Biochemist: The target is a tetratricopeptide repeat protein from Mesorhizobium.

Target sequence: MNHCPAPWSRLAIEYQALGRHAEAANAFRKVLELNPDLPGAQYGLGRSLAQLRELEEAAKVLSAVQDRSDPALRAKARIQLNKLKQDMNPSYIRMIPPERTSPTFAQASIASSLNPR

Starting minibinder: MTKEEAKILAARIASRFLAKMEGEKADNAILIFQDALDKLDEIPEEDSEAFEKAIEEFEEKLEEELNR

Here is the predicted structure of the unmutated complex.
């Protein structure tokens, strides 16, 4: 079991279906410890973190998928990142503790367009 | 069926396929399952026929990936 990612992947998707997103995220992390370059597991982790409202970490993980994946996966990651940005609007962000509010990951694409030089 | 029942069914189906898959195929199956969750979340709770159709389409995608 510890040598194969597949059992952890099966646990992760089962936890997601049950709404046990913390357990799902932990299982996806185990998958990635065994094989770090699995875009599906990376995307699954990001989705689970978004459900937990861990928006900064979710954006970080999904940005990594966007940077390293084929065009179709990049598009999927971009859609999820855009949804996270909407969840981080100014009124919502004011209610979140400063440590959990990080415009760096959610604002990365916006910041680069505002000051490209 | 309910949205929660549909998600549990989708996970059972995906788990069956994952047992037969390795490497890139297994990882693609995880992505197919993530897309199914997104689709199920967008379906209104009262539209149980749409849940069944989404599950059918999802299983077809898993079969295509298995046989690729």
């Amino acid at each position: 079991m510890n040598h194969c990612p597949a059992p952890w992947s099966r646990l992760a998707i089962e936890y997601q279906a049950l709404g046990r997103h913390a357990e799902a995220a932990n299982a996806f992390r185990k998958v990635l410890e065994l094989n770090p370059d699995l875009p599906g597991a990376q995307y699954g982790l990001g989705r689970s973190l978004a459900q937990l409202r861990e928006l900064e970490e979710a954006a970080k993980v999904l940005s990594a998928v966007q940077d390293r994946s084929d065009p179709a996966l990049r598009a999927k990651a971009r859609i999820q990142l855009n949804k996270l940005k909407q969840d981080m609007n100014p009124s919502y962000i004011r209610m979140i503790p400063p440590e959990r509010t990080s415009p760096t990951f959610a604002q990365a694409s916006i910041a680069s367009s505002l000051n490209p030089r | 069926m309910t949205k929660e029942e549909a998600k549990i069914l989708a996970a059972r189906i995906a788990s069956r396929f994952l047992a037969k898959m390795e490497g890139e195929k297994a990882d693609n199956a995880i992505l197919i399952f993530q897309d199914a969750l997104d689709k199920l979340d967008e379906i209104p709770e009262e539209d149980s026929e749409a849940f069944e159709k989404a599950i059918e389409e999802f299983e077809e995608k898993l079969e295509e990936e298995l046989n690729r």

Structural biologist: All structures and binding effects here are computed rather than measured, and could be mistaken.

Biochemist: Does I8Y/D27A in the binder raise binding?

Structural biologist: It doesn't; predicted binding falls. D27, on the binder's second helix, rests against target L38, P39 and G40 and hydrogen-bonds to the backbone of G40 and A41. Alanine cannot make those bonds and only grazes L38. On the first helix, Y8 meets target L18 just as isoleucine does, so the missing carboxylate is the likelier cause. The starting design remains our template, the best so far.

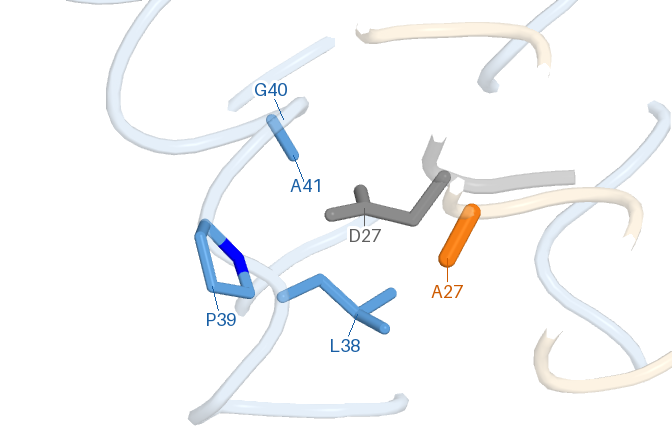
D27A near target L38, P39, G40 and A41, with the old side chain gray, the new one orange and target residues blue. Throughout, dashed lines are the polar contacts of just the one model drawn; the description keeps to bonds found in a majority of the models.

Biochemist: With L31M/D35S, does the binder become less sticky?

Structural biologist: Yes, far less sticky in the prediction, with no reliable pose. In the template, second-helix L31 nestles against target G40, Y43 and L73, while D35 forms a salt bridge with target K76. Serine lacks that charge and methionine is more flexible than leucine; either could matter.

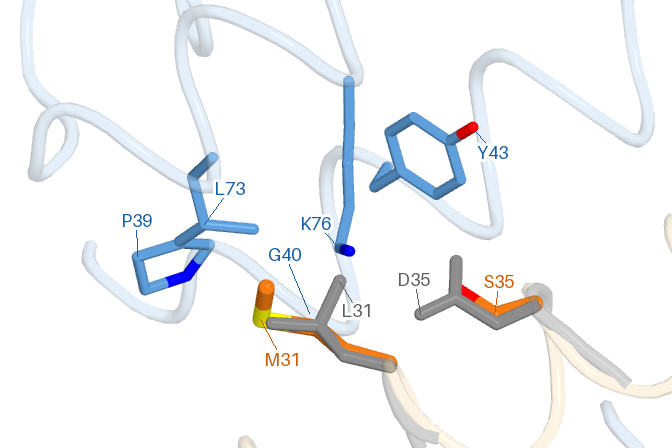
L31M/D35S laid onto the template's pose, near target G40, Y43, L73 and K76.

Biochemist: How would you rate A14V/L18E?

Structural biologist: Harmful, going by the model. Both sit on the first helix. V14 fits against target I13 more closely than alanine, but E18 only brushes S9, R10 and I13, losing leucine's packing against R10. Binder I30 also leaves target S9. Glutamate might seem a natural partner for arginine, yet this spot may prefer a nonpolar group.

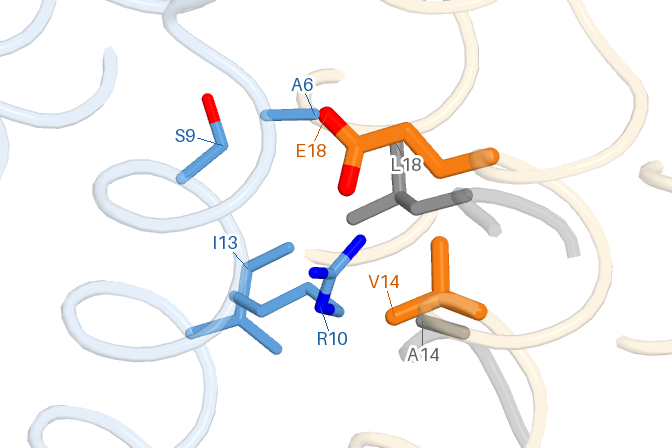
L18E/A14V beside target S9, R10 and I13.

Biochemist: What is your best estimate for E4Q/L31F/D38S: stronger, weaker or preserved binding?

Structural biologist: Much weaker, by this estimate. The binder adopts another pose, where none of the mutated residues holds a lasting contact. E4 only skims target A17 to begin with, but L31's hydrophobic contacts disappear, as do D38's salt bridge to target R47 and hydrogen bond to Q80. Those losses probably matter more.

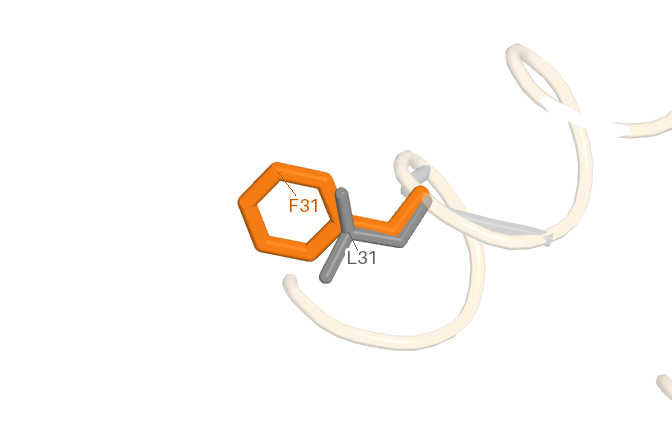
L31F, with the old binder laid onto the new pose and no target residue near enough to draw.

Biochemist: Is binding enhanced by I30L/L31Q?

Structural biologist: No, it is predicted to be greatly diminished, and the model finds no dependable placement. Template I30 lies against target S9, F28 and G40. Leucine moves its branch point, while glutamine puts a polar amide into L31's largely nonpolar site. Together they may spoil the hydrophobic center of the interface.

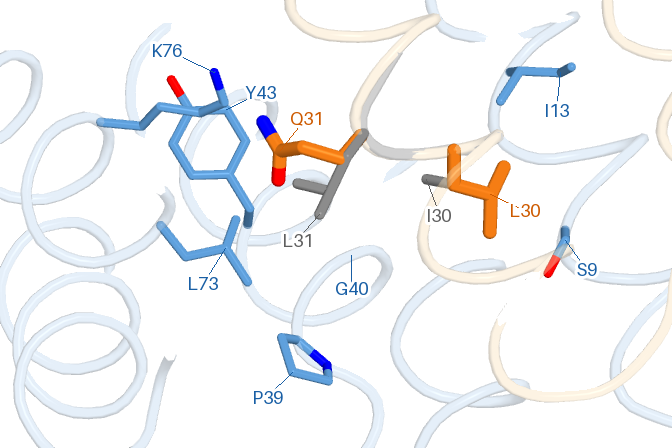
I30L/L31Q laid onto the template's pose, near target S9, G40, Y43 and L73.

Biochemist: Tell me whether S15Y/L31F/L37W raises binding.

Structural biologist: It doesn't; computed binding drops sharply. Y15 trades serine's hydrogen bond to target R10 for packing against R10 and E14. F31 keeps target Y43 and L73 and reaches K76, but leaves G40. W37 meets target A17 in place of Q16 and R47. Binder K7 and I8 lose target A17 and L18, and binder D41 loses its salt bridge to R47. The bulky rings may keep the helices from seating properly.

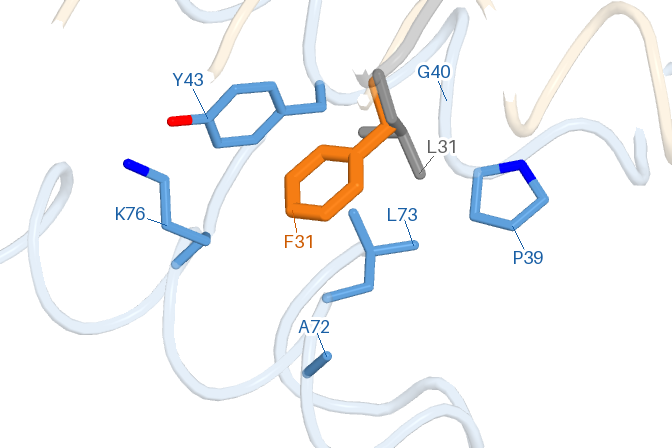
L31F among target G40, Y43, L73 and K76.

Biochemist: Does E24K/Q34N make it less sticky?

Structural biologist: No, it is predicted to become stickier. Both are on the second helix. The shorter N34 retains glutamine's hydrogen bond to target Q16 and contact with Y43, exchanging G44 for R47. K24 grazes target P39, whereas glutamate has no stable partner, and binder F33 gains target Q16. The fit may be snugger, though neither mutation can take the credit alone. This becomes the template.

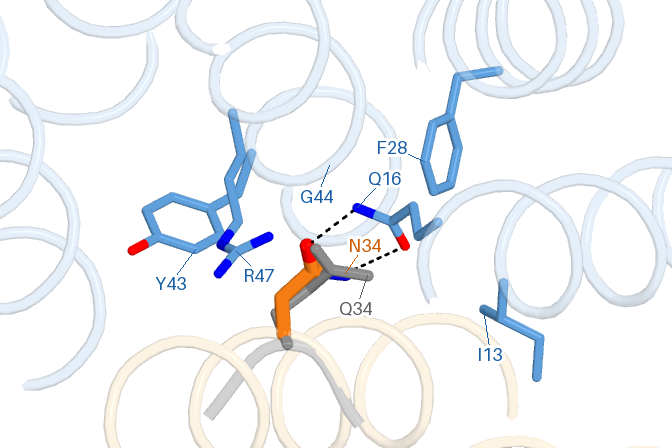
Q34N beside target Q16, Y43, G44 and R47.

Biochemist: Rate I30E/L37I for me.

Structural biologist: Very harmful, most likely; no trustworthy complex emerges. Glutamate brings a charge to where I30 meets target F28 and G40, and burying it would be costly. Isoleucine at 37 branches nearer the backbone and may fit differently against target Q16 and R47. I suspect the charge more.

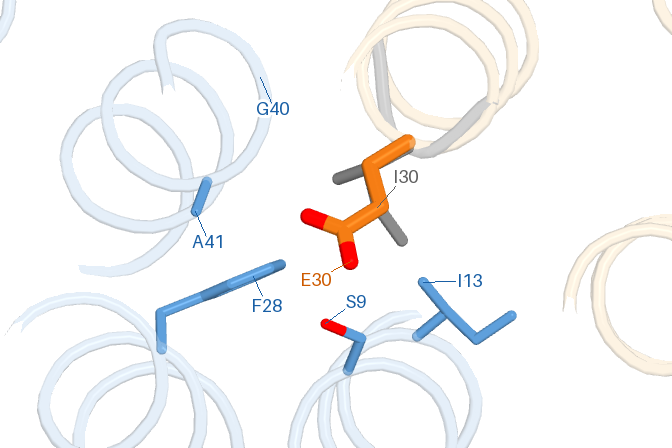
I30E laid onto the template's pose, near target S9, F28 and G40.

Biochemist: Would you expect F33E/L37Q to strengthen, weaken or preserve binding?

Structural biologist: Weaken it greatly, by this estimate. These second-helix residues cover target I13, Q16 and R47. E33 retains only I13, Q37 scarcely reaches R47, and binder N34 loses its hydrogen bond to Q16. Binder S15 gains bonds to target R10 and E14, but K7 and I8 lose their contacts. Polar groups seem poor substitutes for this hydrophobic cover.

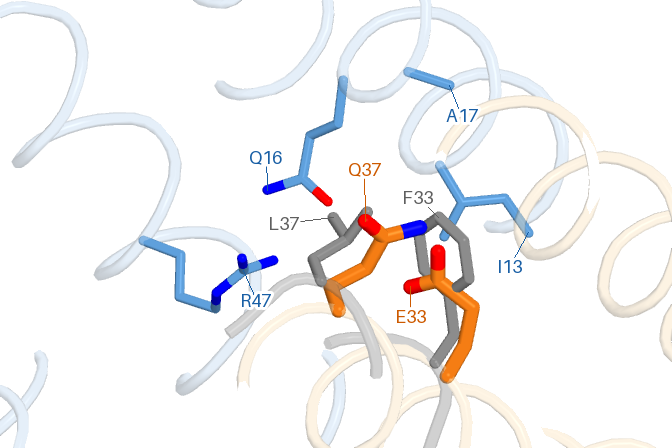
F33E/L37Q near target I13, Q16, A17 and R47.

Biochemist: Does A11I/K24Y/D27W enhance binding?

Structural biologist: No, the prediction is much poorer, with the pose uncertain. First-helix A11 lightly touches target I13, E14 and A17, and K24 just reaches P39, so larger residues might crowd these spots. Tryptophan also cannot accept D27's hydrogen bonds from the target backbone, the same ones alanine gives up in round one.

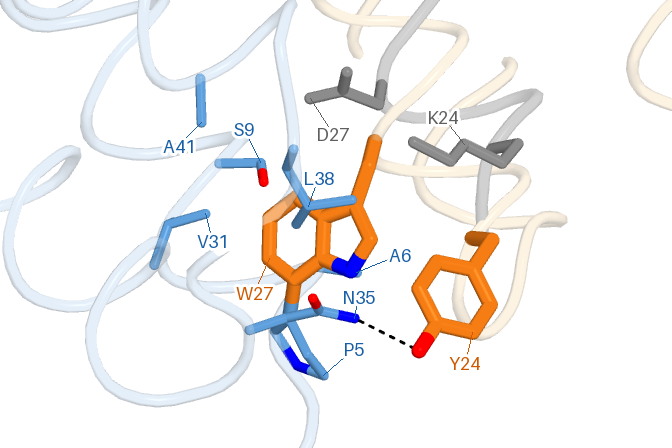
D27W/K24Y near target A6, S9, L38 and A41.

Biochemist: Say whether L37M/D38N raises binding.

Structural biologist: It doesn't; predicted binding falls steeply, and no pose is convincing. Template D38 hydrogen-bonds to target Y43 and Q80 and pairs with R47. Asparagine has a similar shape but no charge, so it cannot form the salt bridge. Methionine may also disturb L37's fit against target Q16 and R47.

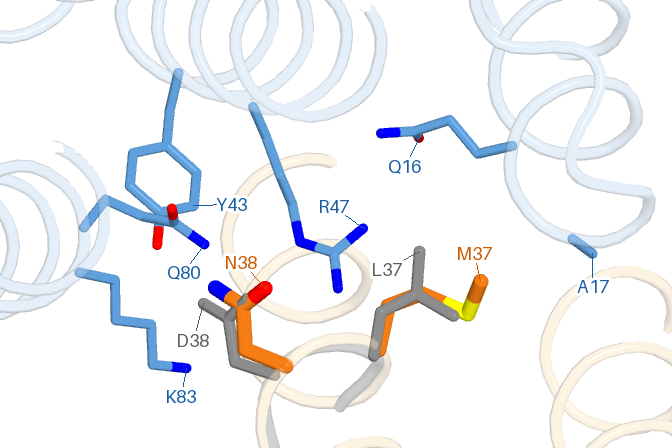
L37M/D38N laid onto the template's pose, near target Q16, Y43, R47 and Q80.

Biochemist: Is the A11D/N34S/D38Y variant less sticky?

Structural biologist: Yes, far less, according to the model, which cannot settle on a complex. Tyrosine removes the charge facing target R47, serine may be too short to reach Q16, and D11 brings an acid near target E14. Any of these could contribute.

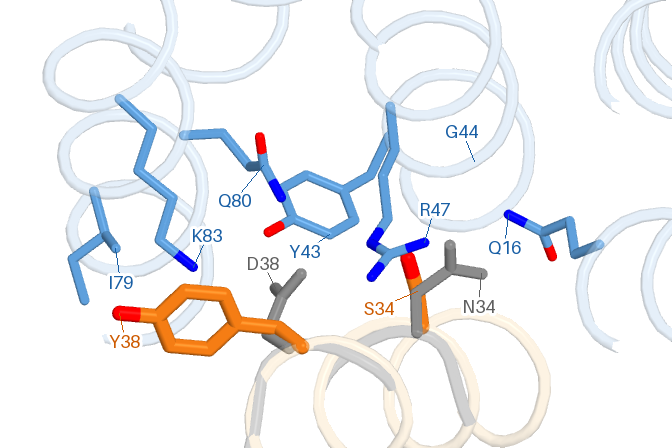
D38Y/N34S laid onto the template's pose, near target Q16, Y43, R47 and Q80.

Biochemist: How does E22K/N34Q rate?

Structural biologist: Neutral, most likely. Loop position 22 has no lasting target contact with either charge. Q34 keeps the hydrogen bond to target Q16 and contact with Y43, but leaves R47. The first helix gains contacts with target I13 and E14, while the second loses some with G40 and Q16, perhaps an even trade. Either amide seems acceptable at 34, and the template stays.

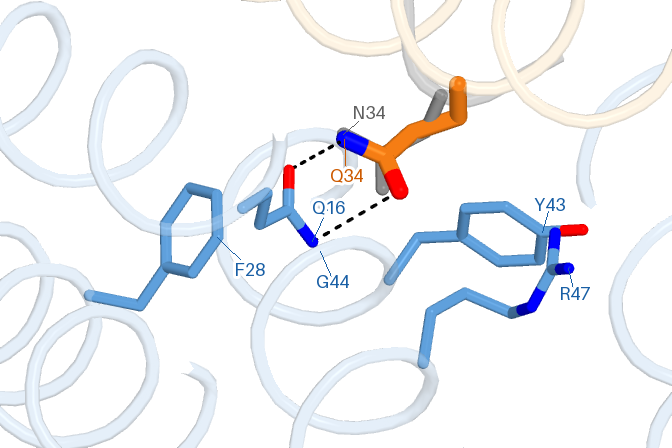
N34Q beside target Q16, Y43 and R47.

Biochemist: What is your estimate for I30L/F33L?

Structural biologist: It weakens binding greatly, by this estimate. L30 retains target S9, F28 and G40 and adds A41; L33 keeps I13 but loses Q16. Such modest contact changes don't explain so large a drop. Precise side-chain shape may matter, beyond simply being hydrophobic.

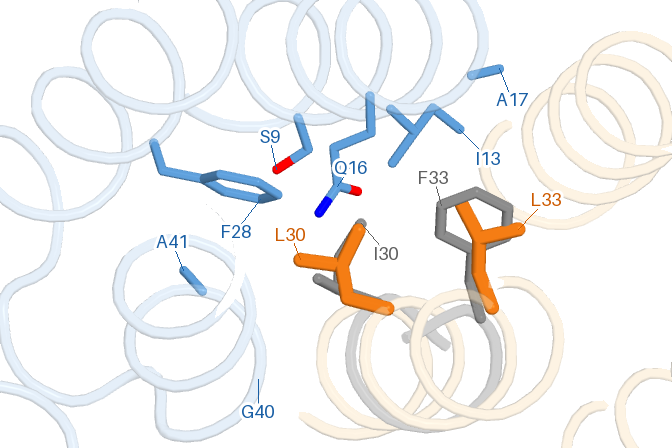
I30L/F33L among target S9, I13, Q16, F28, G40 and A41.

Biochemist: Is binding enhanced by K20M/N34Q/A36V?

Structural biologist: Yes, enhanced in the prediction. Neither position 20 on the first helix nor 36 on the second engages the target, before or after. Q34 again holds target Q16 and Y43 and leaves R47. Binder S15 gains hydrogen bonds to target E14 and the R10 backbone, while I30, F33 and L37 lose G40, Q16 and R47, respectively. Since N34Q also appears in the neutral round, M20 and V36 may help indirectly, perhaps through packing between the helices, but the contacts don't establish that. This is the new template.

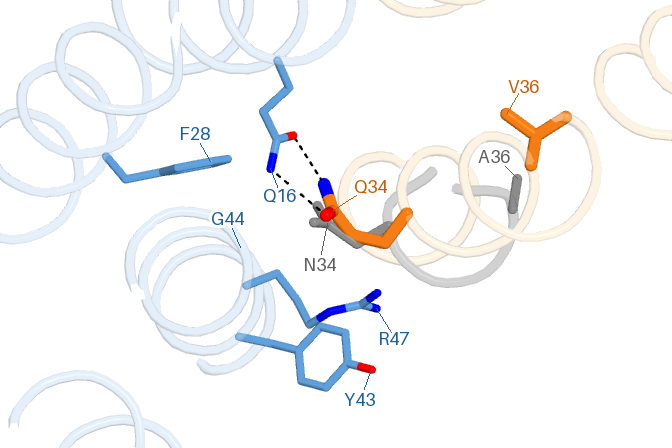
N34Q/A36V, with target Q16, Y43 and R47.

Biochemist: Does L18M/I30L raise binding?

Structural biologist: It doesn't; it lowers predicted binding substantially, and the binder shifts. In this template, binder L18 lies against target S9, R10 and I13, and I30 against F28 and A41. M18 merely skims target P7, L30 merely skims A6, and binder S15 loses its hydrogen bonds. The original shapes probably help hold both helices in position.

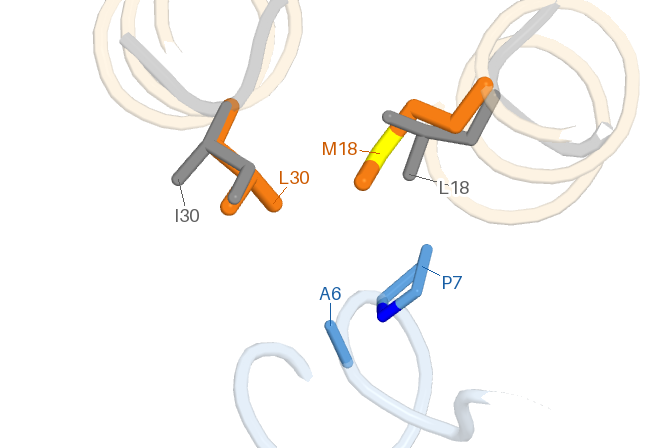
I30L/L18M, with the old binder laid onto the new pose, near target A6 and P7.

Biochemist: With L31M/F33R, does it become less sticky?

Structural biologist: Yes, it is expected to be far less sticky. M31 adds target P39 and K76 to leucine's contacts, and R33 keeps I13 while hydrogen-bonding to Q16. Binder I30 and Q34 gain contacts too, yet K7 and I8 lose target A17 and L18. That loss, or placing a charge against I13, may outweigh the additions.

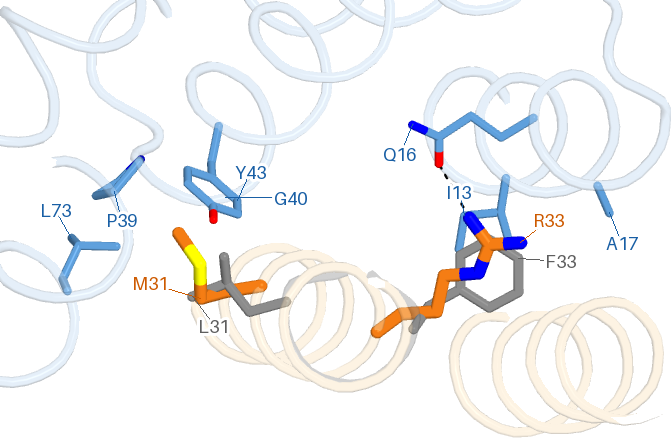
L31M/F33R near target I13, Q16, G40, Y43 and L73.

Biochemist: Which design comes out best overall?

Structural biologist: The template from round fifteen, predicted to bind far better than the start, with a confidently modelled interface. It carries K20M/E24K/A36V, and position 34 is back to glutamine.

Best design: MTKEEAKILAARIASRFLAMMEGKKADNAILIFQDVLDKLDEIPEEDSEAFEKAIEEFEEKLEEELNR

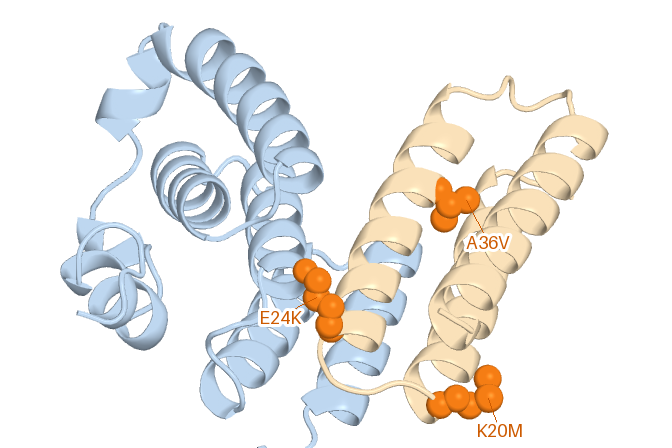
The whole final complex, with the target pale blue, the binder pale orange and side chains differing from the start as orange spheres.

Biochemist: So what does this target want from a binder?

Structural biologist: The predictions favor a closely fitted hydrophobic face on the second helix: I30 against target F28 and A41, L31 against G40, Y43 and L73, F33 against I13, and L37 against Q16. Around it, they favor D27 for the backbone of target G40 and A41, acids at 35 and 38 for target K76 and R47, and an amide at 34 for target Q16.

On the first helix, they favor a small hydrogen-bonding S15 near target R10 and E14, leucine at 18 against target S9, R10 and I13, and keeping K7 and I8 against target A17 and L18.

They disfavor removing those acids, putting charged or polar groups on the hydrophobic face, and crowding it with larger rings. Even variants with conservative swaps there fare badly, though mutations always come in groups, so individual blame is uncertain. The changes retained in the best design lie at the edge of the interface or away from it, leaving its central side chains intact.